Researcher: The target is a sulfotransferase family protein from Planctomycetota, possibly a single domain of it.

Target sequence: MYALPVGTRTRMRTDAMPIFEKNGRRVAFIHIPKAAGSSVETMFRADGWSTSLYKEAYDGYTVSEQHRTYASVKETVGDLDEIDSFVITRDPLSRLISEWHYQTEKVKSSKLNFDDFVRHVECSLKLHKNYWDNHWRSQVDFLDENIDAVIKMESMNRELPDFLRNKGIMEDPRIPHVNRHEKKSVDGGLHISAESKDRILRMYGRDYVVLGYEPVFPETG

Starting minibinder: SEKKKELFAEIKQILAQIKEKDGGESEFYKLLKDFYIYFKKQPIEAVSEKQLKDLKEEAEELLAE

Modeller: All structures and outcomes here are computed predictions, and none comes from an assay.

Researcher: What happens with E27A, Y38K and L62A in the binder?

Modeller: Predicted affinity falls sharply, and the starting design remains the incumbent. In it, binder E27 rests against target L112, Y38 against target Y61 and H128, and L62 grazes target R119. The candidate cannot be placed reliably, so its contacts are unknown, and no single mutation can be blamed.

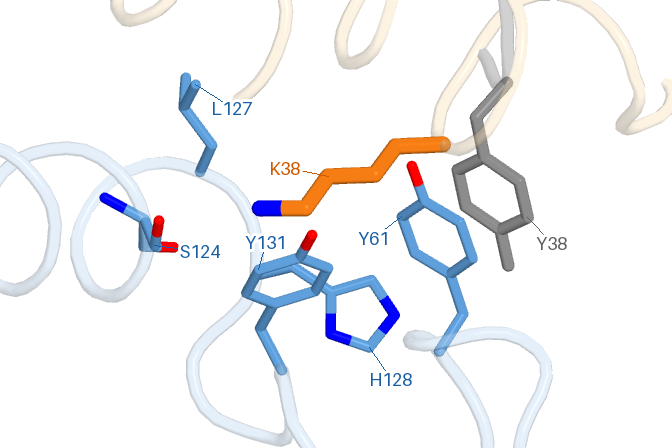
Y38K overlaid on the earlier design's pose near target Y61, H128 and Y131, with the old side chain gray, the new one orange and target residues blue. Each close-up shows one of several predicted models, with close polar atoms joined by dashes; the text counts only contacts that most of the models share.

Researcher: What about F28A alone?

Modeller: It is predicted to impair binding. Phenylalanine in the binder's second helix lies against target R119 and C123, while alanine keeps no lasting contact. A methyl group is probably too short to cover that part of the target helix.

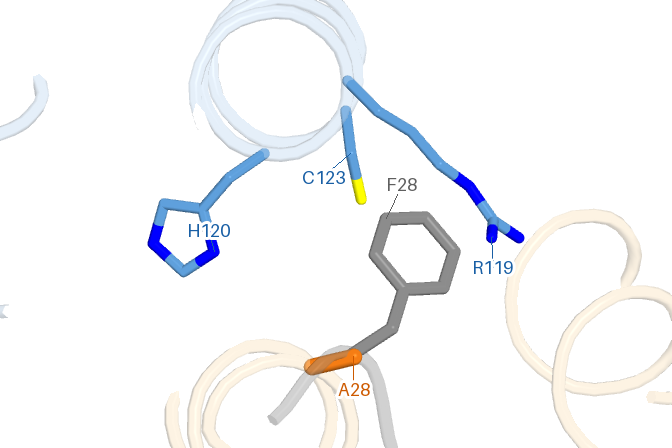
F28A beside target R119, H120 and C123.

Researcher: And F28M together with Y29F and D54N?

Modeller: Predicted affinity rises, making this candidate the incumbent. Binder M28 still covers target R119 and C123, so a flexible nonpolar chain can replace the ring. Position 29 stays off the interface. In the third helix, D54 only brushed target K126 and L127, whereas N54 hydrogen-bonds to the backbone of K126. An amide can donate a hydrogen bond where a carboxylate cannot, which may help, but the mutations share the credit.

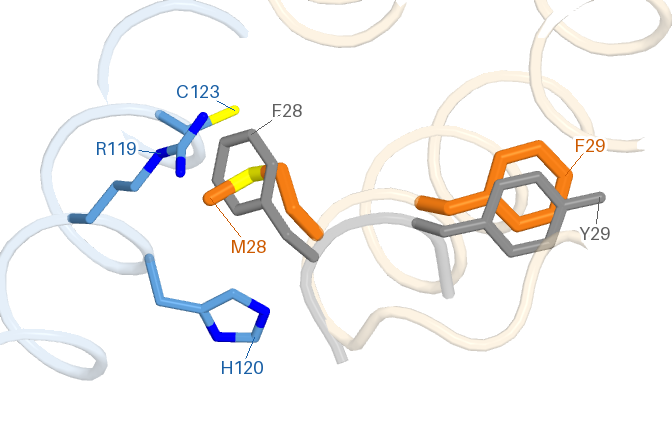
F28M and Y29F, with target R119, H120 and C123.

Researcher: How does S48T compare?

Modeller: Predicted binding is essentially unchanged, so the incumbent keeps serine. Neither side chain at this binder loop position engages the target consistently, and the extra methyl appears to matter little.

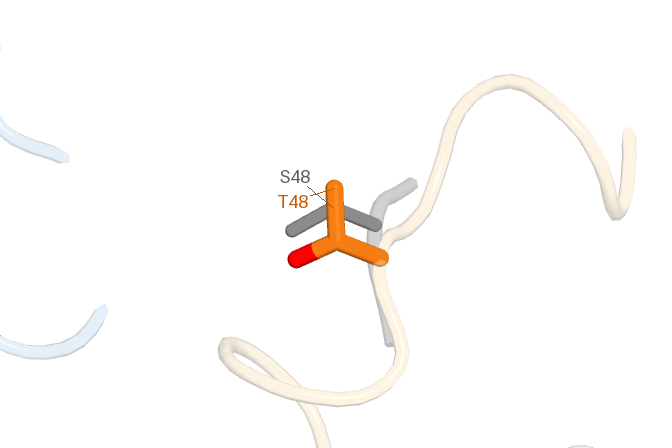
S48T, with no target residue near enough to draw.

Researcher: What does L31I do?

Modeller: The swap is predicted to impair binding and is dropped. Leucine in the binder's second helix spans target H120 and C123, but isoleucine retains only H120. Both are equally large and nonpolar, so shape is the likely cause: isoleucine branches closer to the backbone and reaches differently.

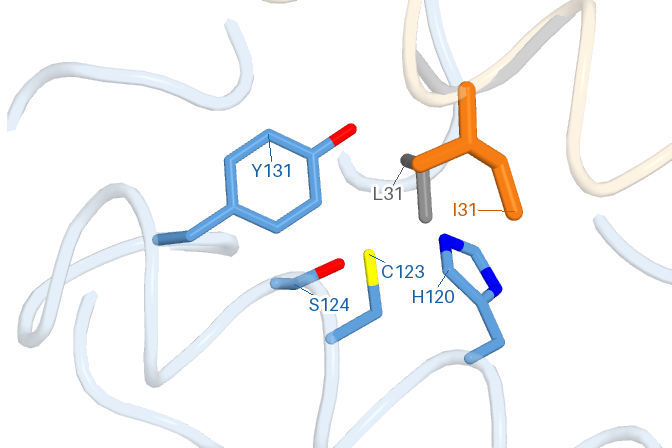
L31I among target H120, C123, S124 and Y131.

Researcher: And D34S?

Modeller: This mutation is predicted to improve binding and joins the incumbent. Aspartate in the binder's second helix only skimmed Y61, on a target loop. With serine, the binder's backbone hydrogen-bonds to that tyrosine. Since the bond comes from the main chain, the smaller, uncharged side chain may simply let Y61 approach.

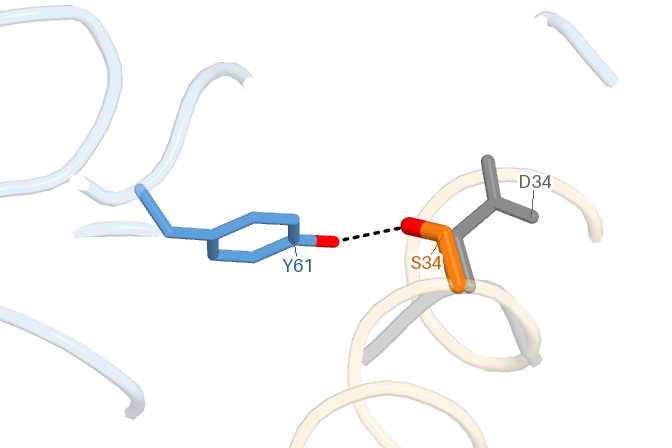
D34S next to target Y61.

Researcher: What comes of F35W with I37L?

Modeller: Predicted affinity stays about level, and neither is kept. Binder F35 nestles among target Y61, S124, L127, H128 and Y131. Tryptophan keeps those neighbours and adds a hydrogen bond to S124, but binder Y38 loses target H128, so gain and loss may cancel. Position 37 has no persistent target contact either way.

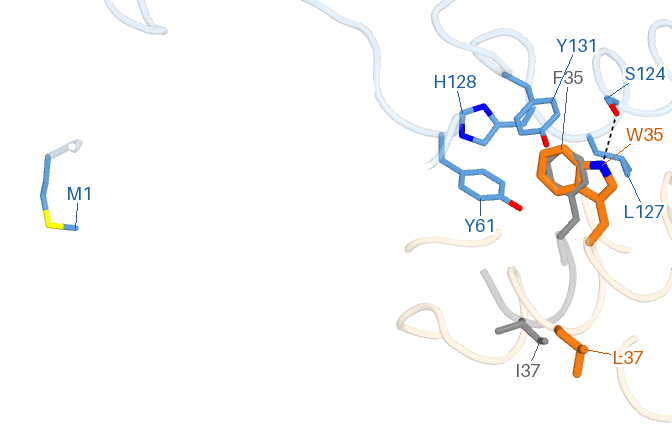
F35W and I37L, with target residues including Y61, S124, L127, H128 and Y131.

Researcher: How about L32M and E65D?

Modeller: Together they are predicted to impair binding, so the incumbent stands. Binder L32 only grazed target C123 and L127, while methionine settles against C123. At the binder's C-terminus, the shorter aspartate preserves glutamate's salt bridge to target R119. These contacts do not explain the decline.

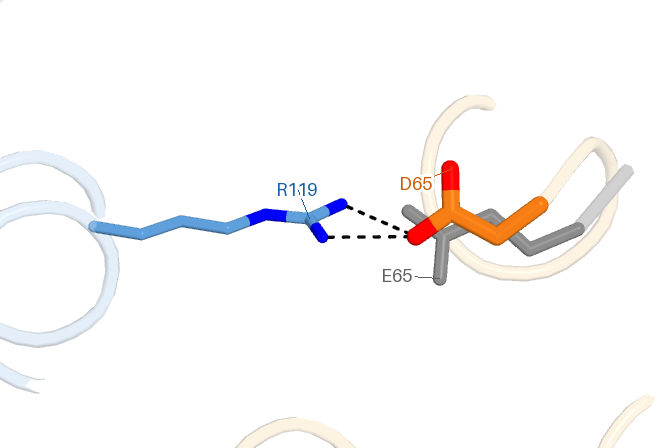
E65D beside target R119.

Researcher: What follows from F35Y plus E58R?

Modeller: Predicted affinity drops steeply, and the candidate is set aside with no dependable pose. In the incumbent, E58 on the third helix touches target C123 and forms a salt bridge with target K126. Arginine would put like charges together there, while tyrosine would add a hydroxyl to the crowded surroundings of binder F35. Either could contribute.

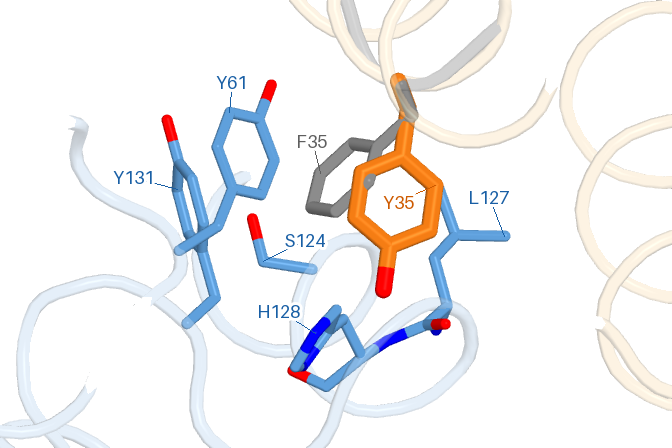
F35Y overlaid on the earlier design's pose, among target Y61, S124, L127, H128 and Y131.

Researcher: And the combination of E27D, L32N and I37A?

Modeller: It is predicted to impair binding severely and is not kept. The binder's placement is uncertain, leaving only the old contacts to reason from. Aspartate might fall short of target L112, which binder E27 reaches, and asparagine brings polarity near target C123 and L127. Binder I37 had no regular target partner, though it could support the fold.

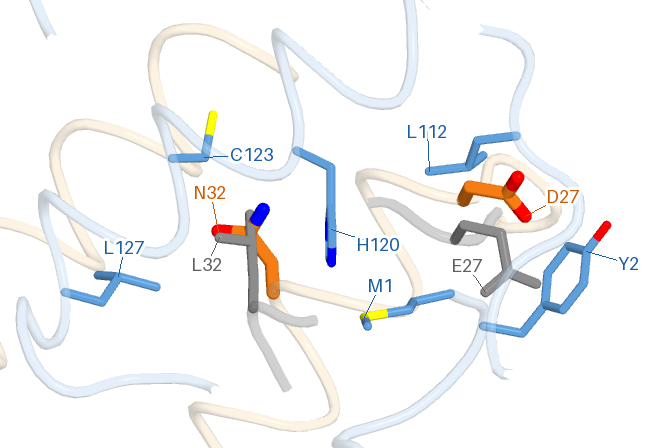
E27D and L32N, with target residues including L112, H120, C123 and L127.

Researcher: What about L55V by itself?

Modeller: Predicted affinity falls a long way, so leucine stays. Valine in the binder's third helix still touches target L127, but contacts elsewhere disappear. Binder Y38 loses target H128, F39 loses target L127, and Q51 loses its hydrogen bond to the L127 backbone. The longer leucine probably helps hold both binder helices in position around that residue.

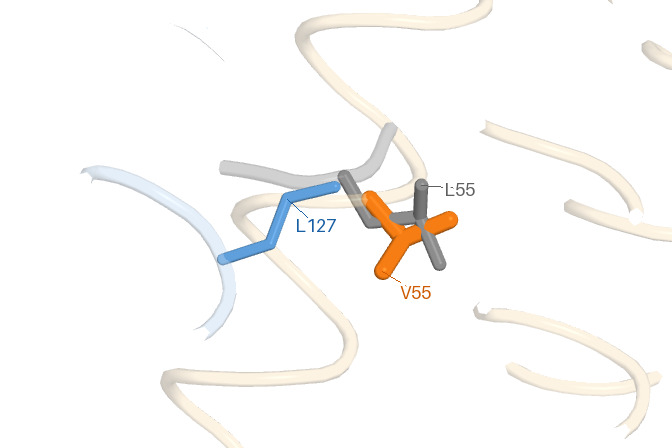
L55V beside target L127.

Researcher: How do N54K and E65Q fare?

Modeller: The pair is predicted to impair binding heavily, and the incumbent holds. Binder K54 leans against target K126 without asparagine's hydrogen bond to its backbone, bringing positive charges close. Neutral Q65 gives up the salt bridge and scarcely meets target R119. Both changes plausibly suit this positively charged stretch less well, though their effects cannot be separated.

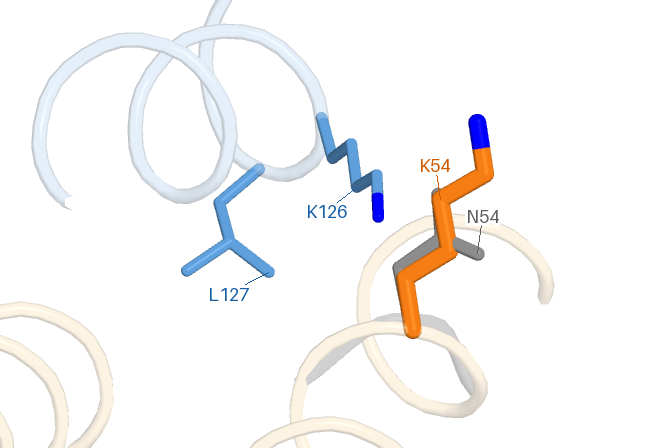
N54K near target K126 and L127.

Researcher: And L31H with L32Q?

Modeller: There is a large fall in predicted affinity, and both are discarded. In the incumbent, L31 contacts target H120, C123 and Y131, whereas histidine keeps only H120. Binder Q32 loses leucine's faint contact with target C123 and L127. Binder E27 gains a hydrogen bond to target S110, which apparently cannot make up for the lost nonpolar contact.

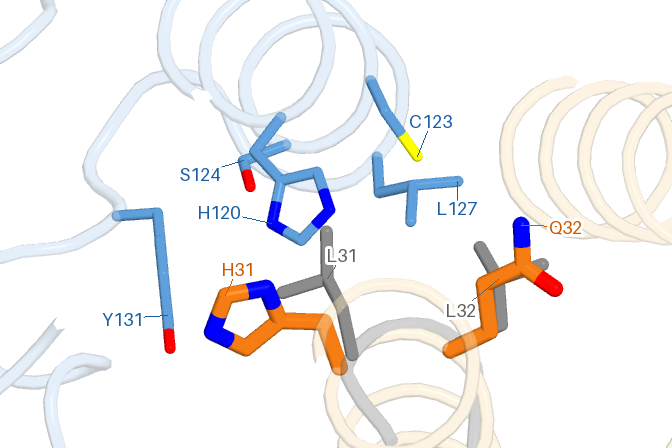
L31H and L32Q, with target H120, C123, S124, L127 and Y131.

Researcher: What happens with L31D and Y38F?

Modeller: They are predicted to impair binding greatly, and the candidate, which has no trustworthy pose, is dropped. Aspartate would put a charge where binder L31 covers target H120, C123 and Y131, and burying charge is usually costly. Phenylalanine removes the hydroxyl of binder Y38, beside target Y61 and H128. I suspect the aspartate more, but neither is isolated.

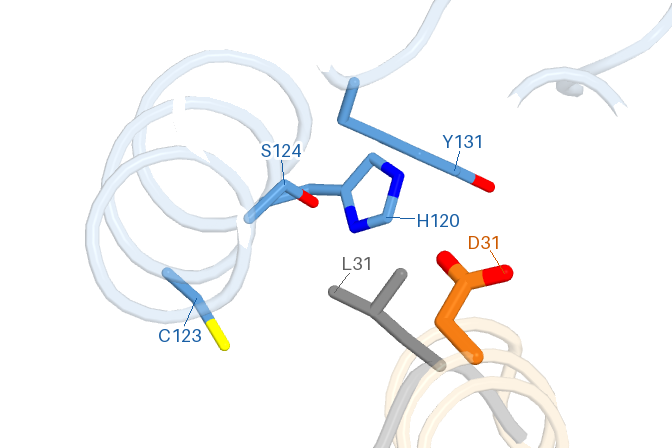
L31D among target H120, C123, S124 and Y131.

Researcher: What about Y38L and E49I?

Modeller: Predicted affinity rises, and both enter the incumbent. Binder Y38 met target Y61 and H128, while leucine lies against G60, Y61 and Y131. Binder F39 and Q42 now touch target Y61, and the backbone of binder A46 hydrogen-bonds to it, although F35 loses Y61 and H128. The smaller leucine may let that target loop fit differently. Position 49 stays clear of the target in both designs, but an indirect contribution remains possible.

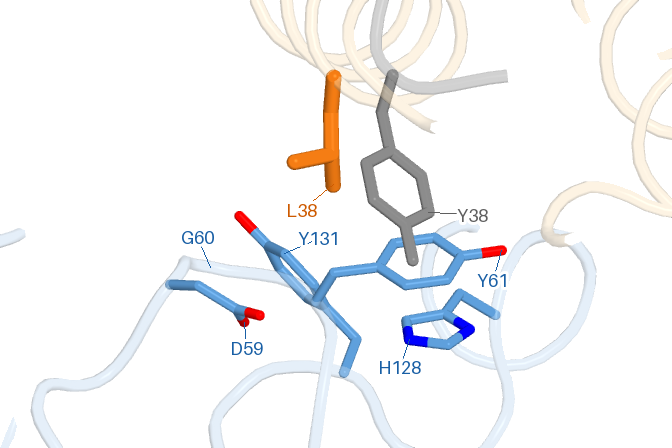
Y38L with target D59, G60, Y61, H128 and Y131.

Researcher: And F35Y paired with L55K?

Modeller: Predicted affinity plunges, so the incumbent is unchanged. No reliable complex emerges. Binder F35 had been lying against target S124, L127 and Y131, with binder L55 also on L127. A hydroxyl and a charge around that nonpolar target leucine could both be costly. Both F35Y candidates fare badly in the predictions, but each carries another mutation.

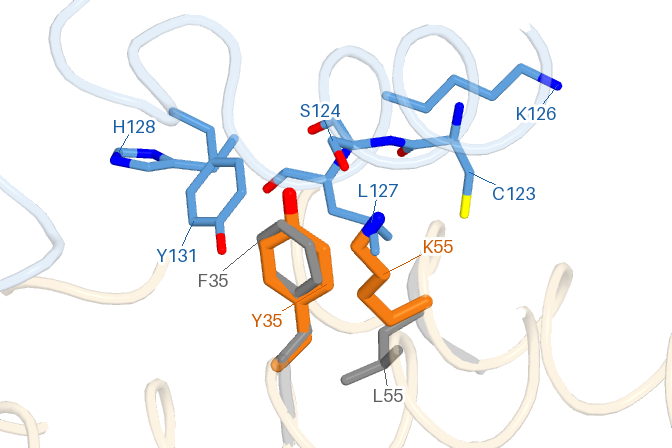
F35Y and L55K overlaid on the earlier design's pose, near target S124, K126, L127 and Y131.

Researcher: What does F35A do alone?

Modeller: It is predicted to impair binding markedly, and phenylalanine stays. Alanine keeps target L127 but loses S124 and Y131, and the binder shifts. Binder L38 leaves target G60 and Y131, and F39 leaves target Y61. Binder E27 picks up contact with target S110 and hydrogen bonds to S110 and the K111 backbone. The large ring therefore seems to anchor the whole arrangement.

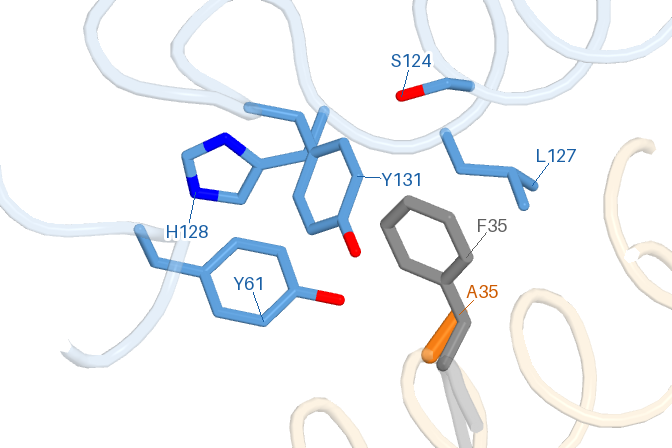
F35A among target Y61, S124, L127, H128 and Y131.

Researcher: Which design comes out best overall?

Modeller: The incumbent carrying F28M, Y29F, D34S, Y38L, E49I and D54N. It is predicted to bind far better than the start, with a confidently modelled interface.

Its sequence is: SEKKKELFAEIKQILAQIKEKDGGESEMFKLLKSFYILFKKQPIEAVSIKQLKNLKEEAEELLAE

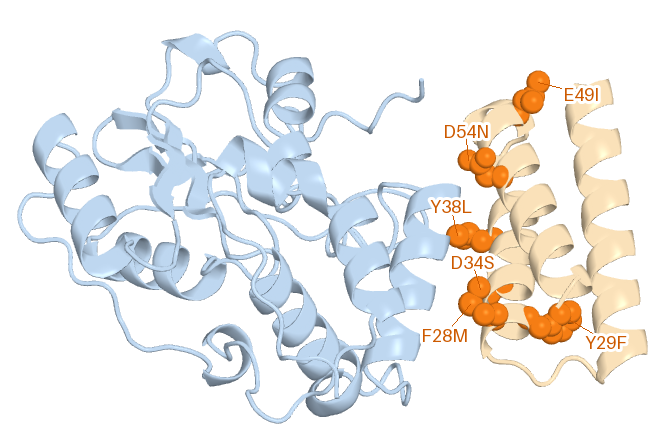
The whole final complex, with the target pale blue, the binder pale orange and side chains that differ from the start as orange spheres.

Researcher: What does this target want from a binder?

Modeller: The predictions favor nonpolar cover along the target helix running from R119 to L127. Binder position 28 needs reach, from methionine or phenylalanine, and 31 prefers leucine against target H120 and C123. Position 35 needs a large side chain against target S124, L127 and Y131: phenylalanine serves, and tryptophan with I37L is about equal. Binder F39 and L55 enclose target L127.

Near target Y61, the predictions favor serine at binder position 34 and leucine at 38, the latter seen only alongside E49I. Around the edges, the best design has acidic E58 and E65 opposite target K126 and R119, and the amides of N54 and Q51 bonded to the target backbone at K126 and L127.

They argue against alanine at binder position 28 or 35, isoleucine at 31 and valine at 55. With less certainty, because these mutations came in combinations, they also disfavor polar or charged replacements at 31 and 55, tyrosine at 35, and positive charges facing target K126.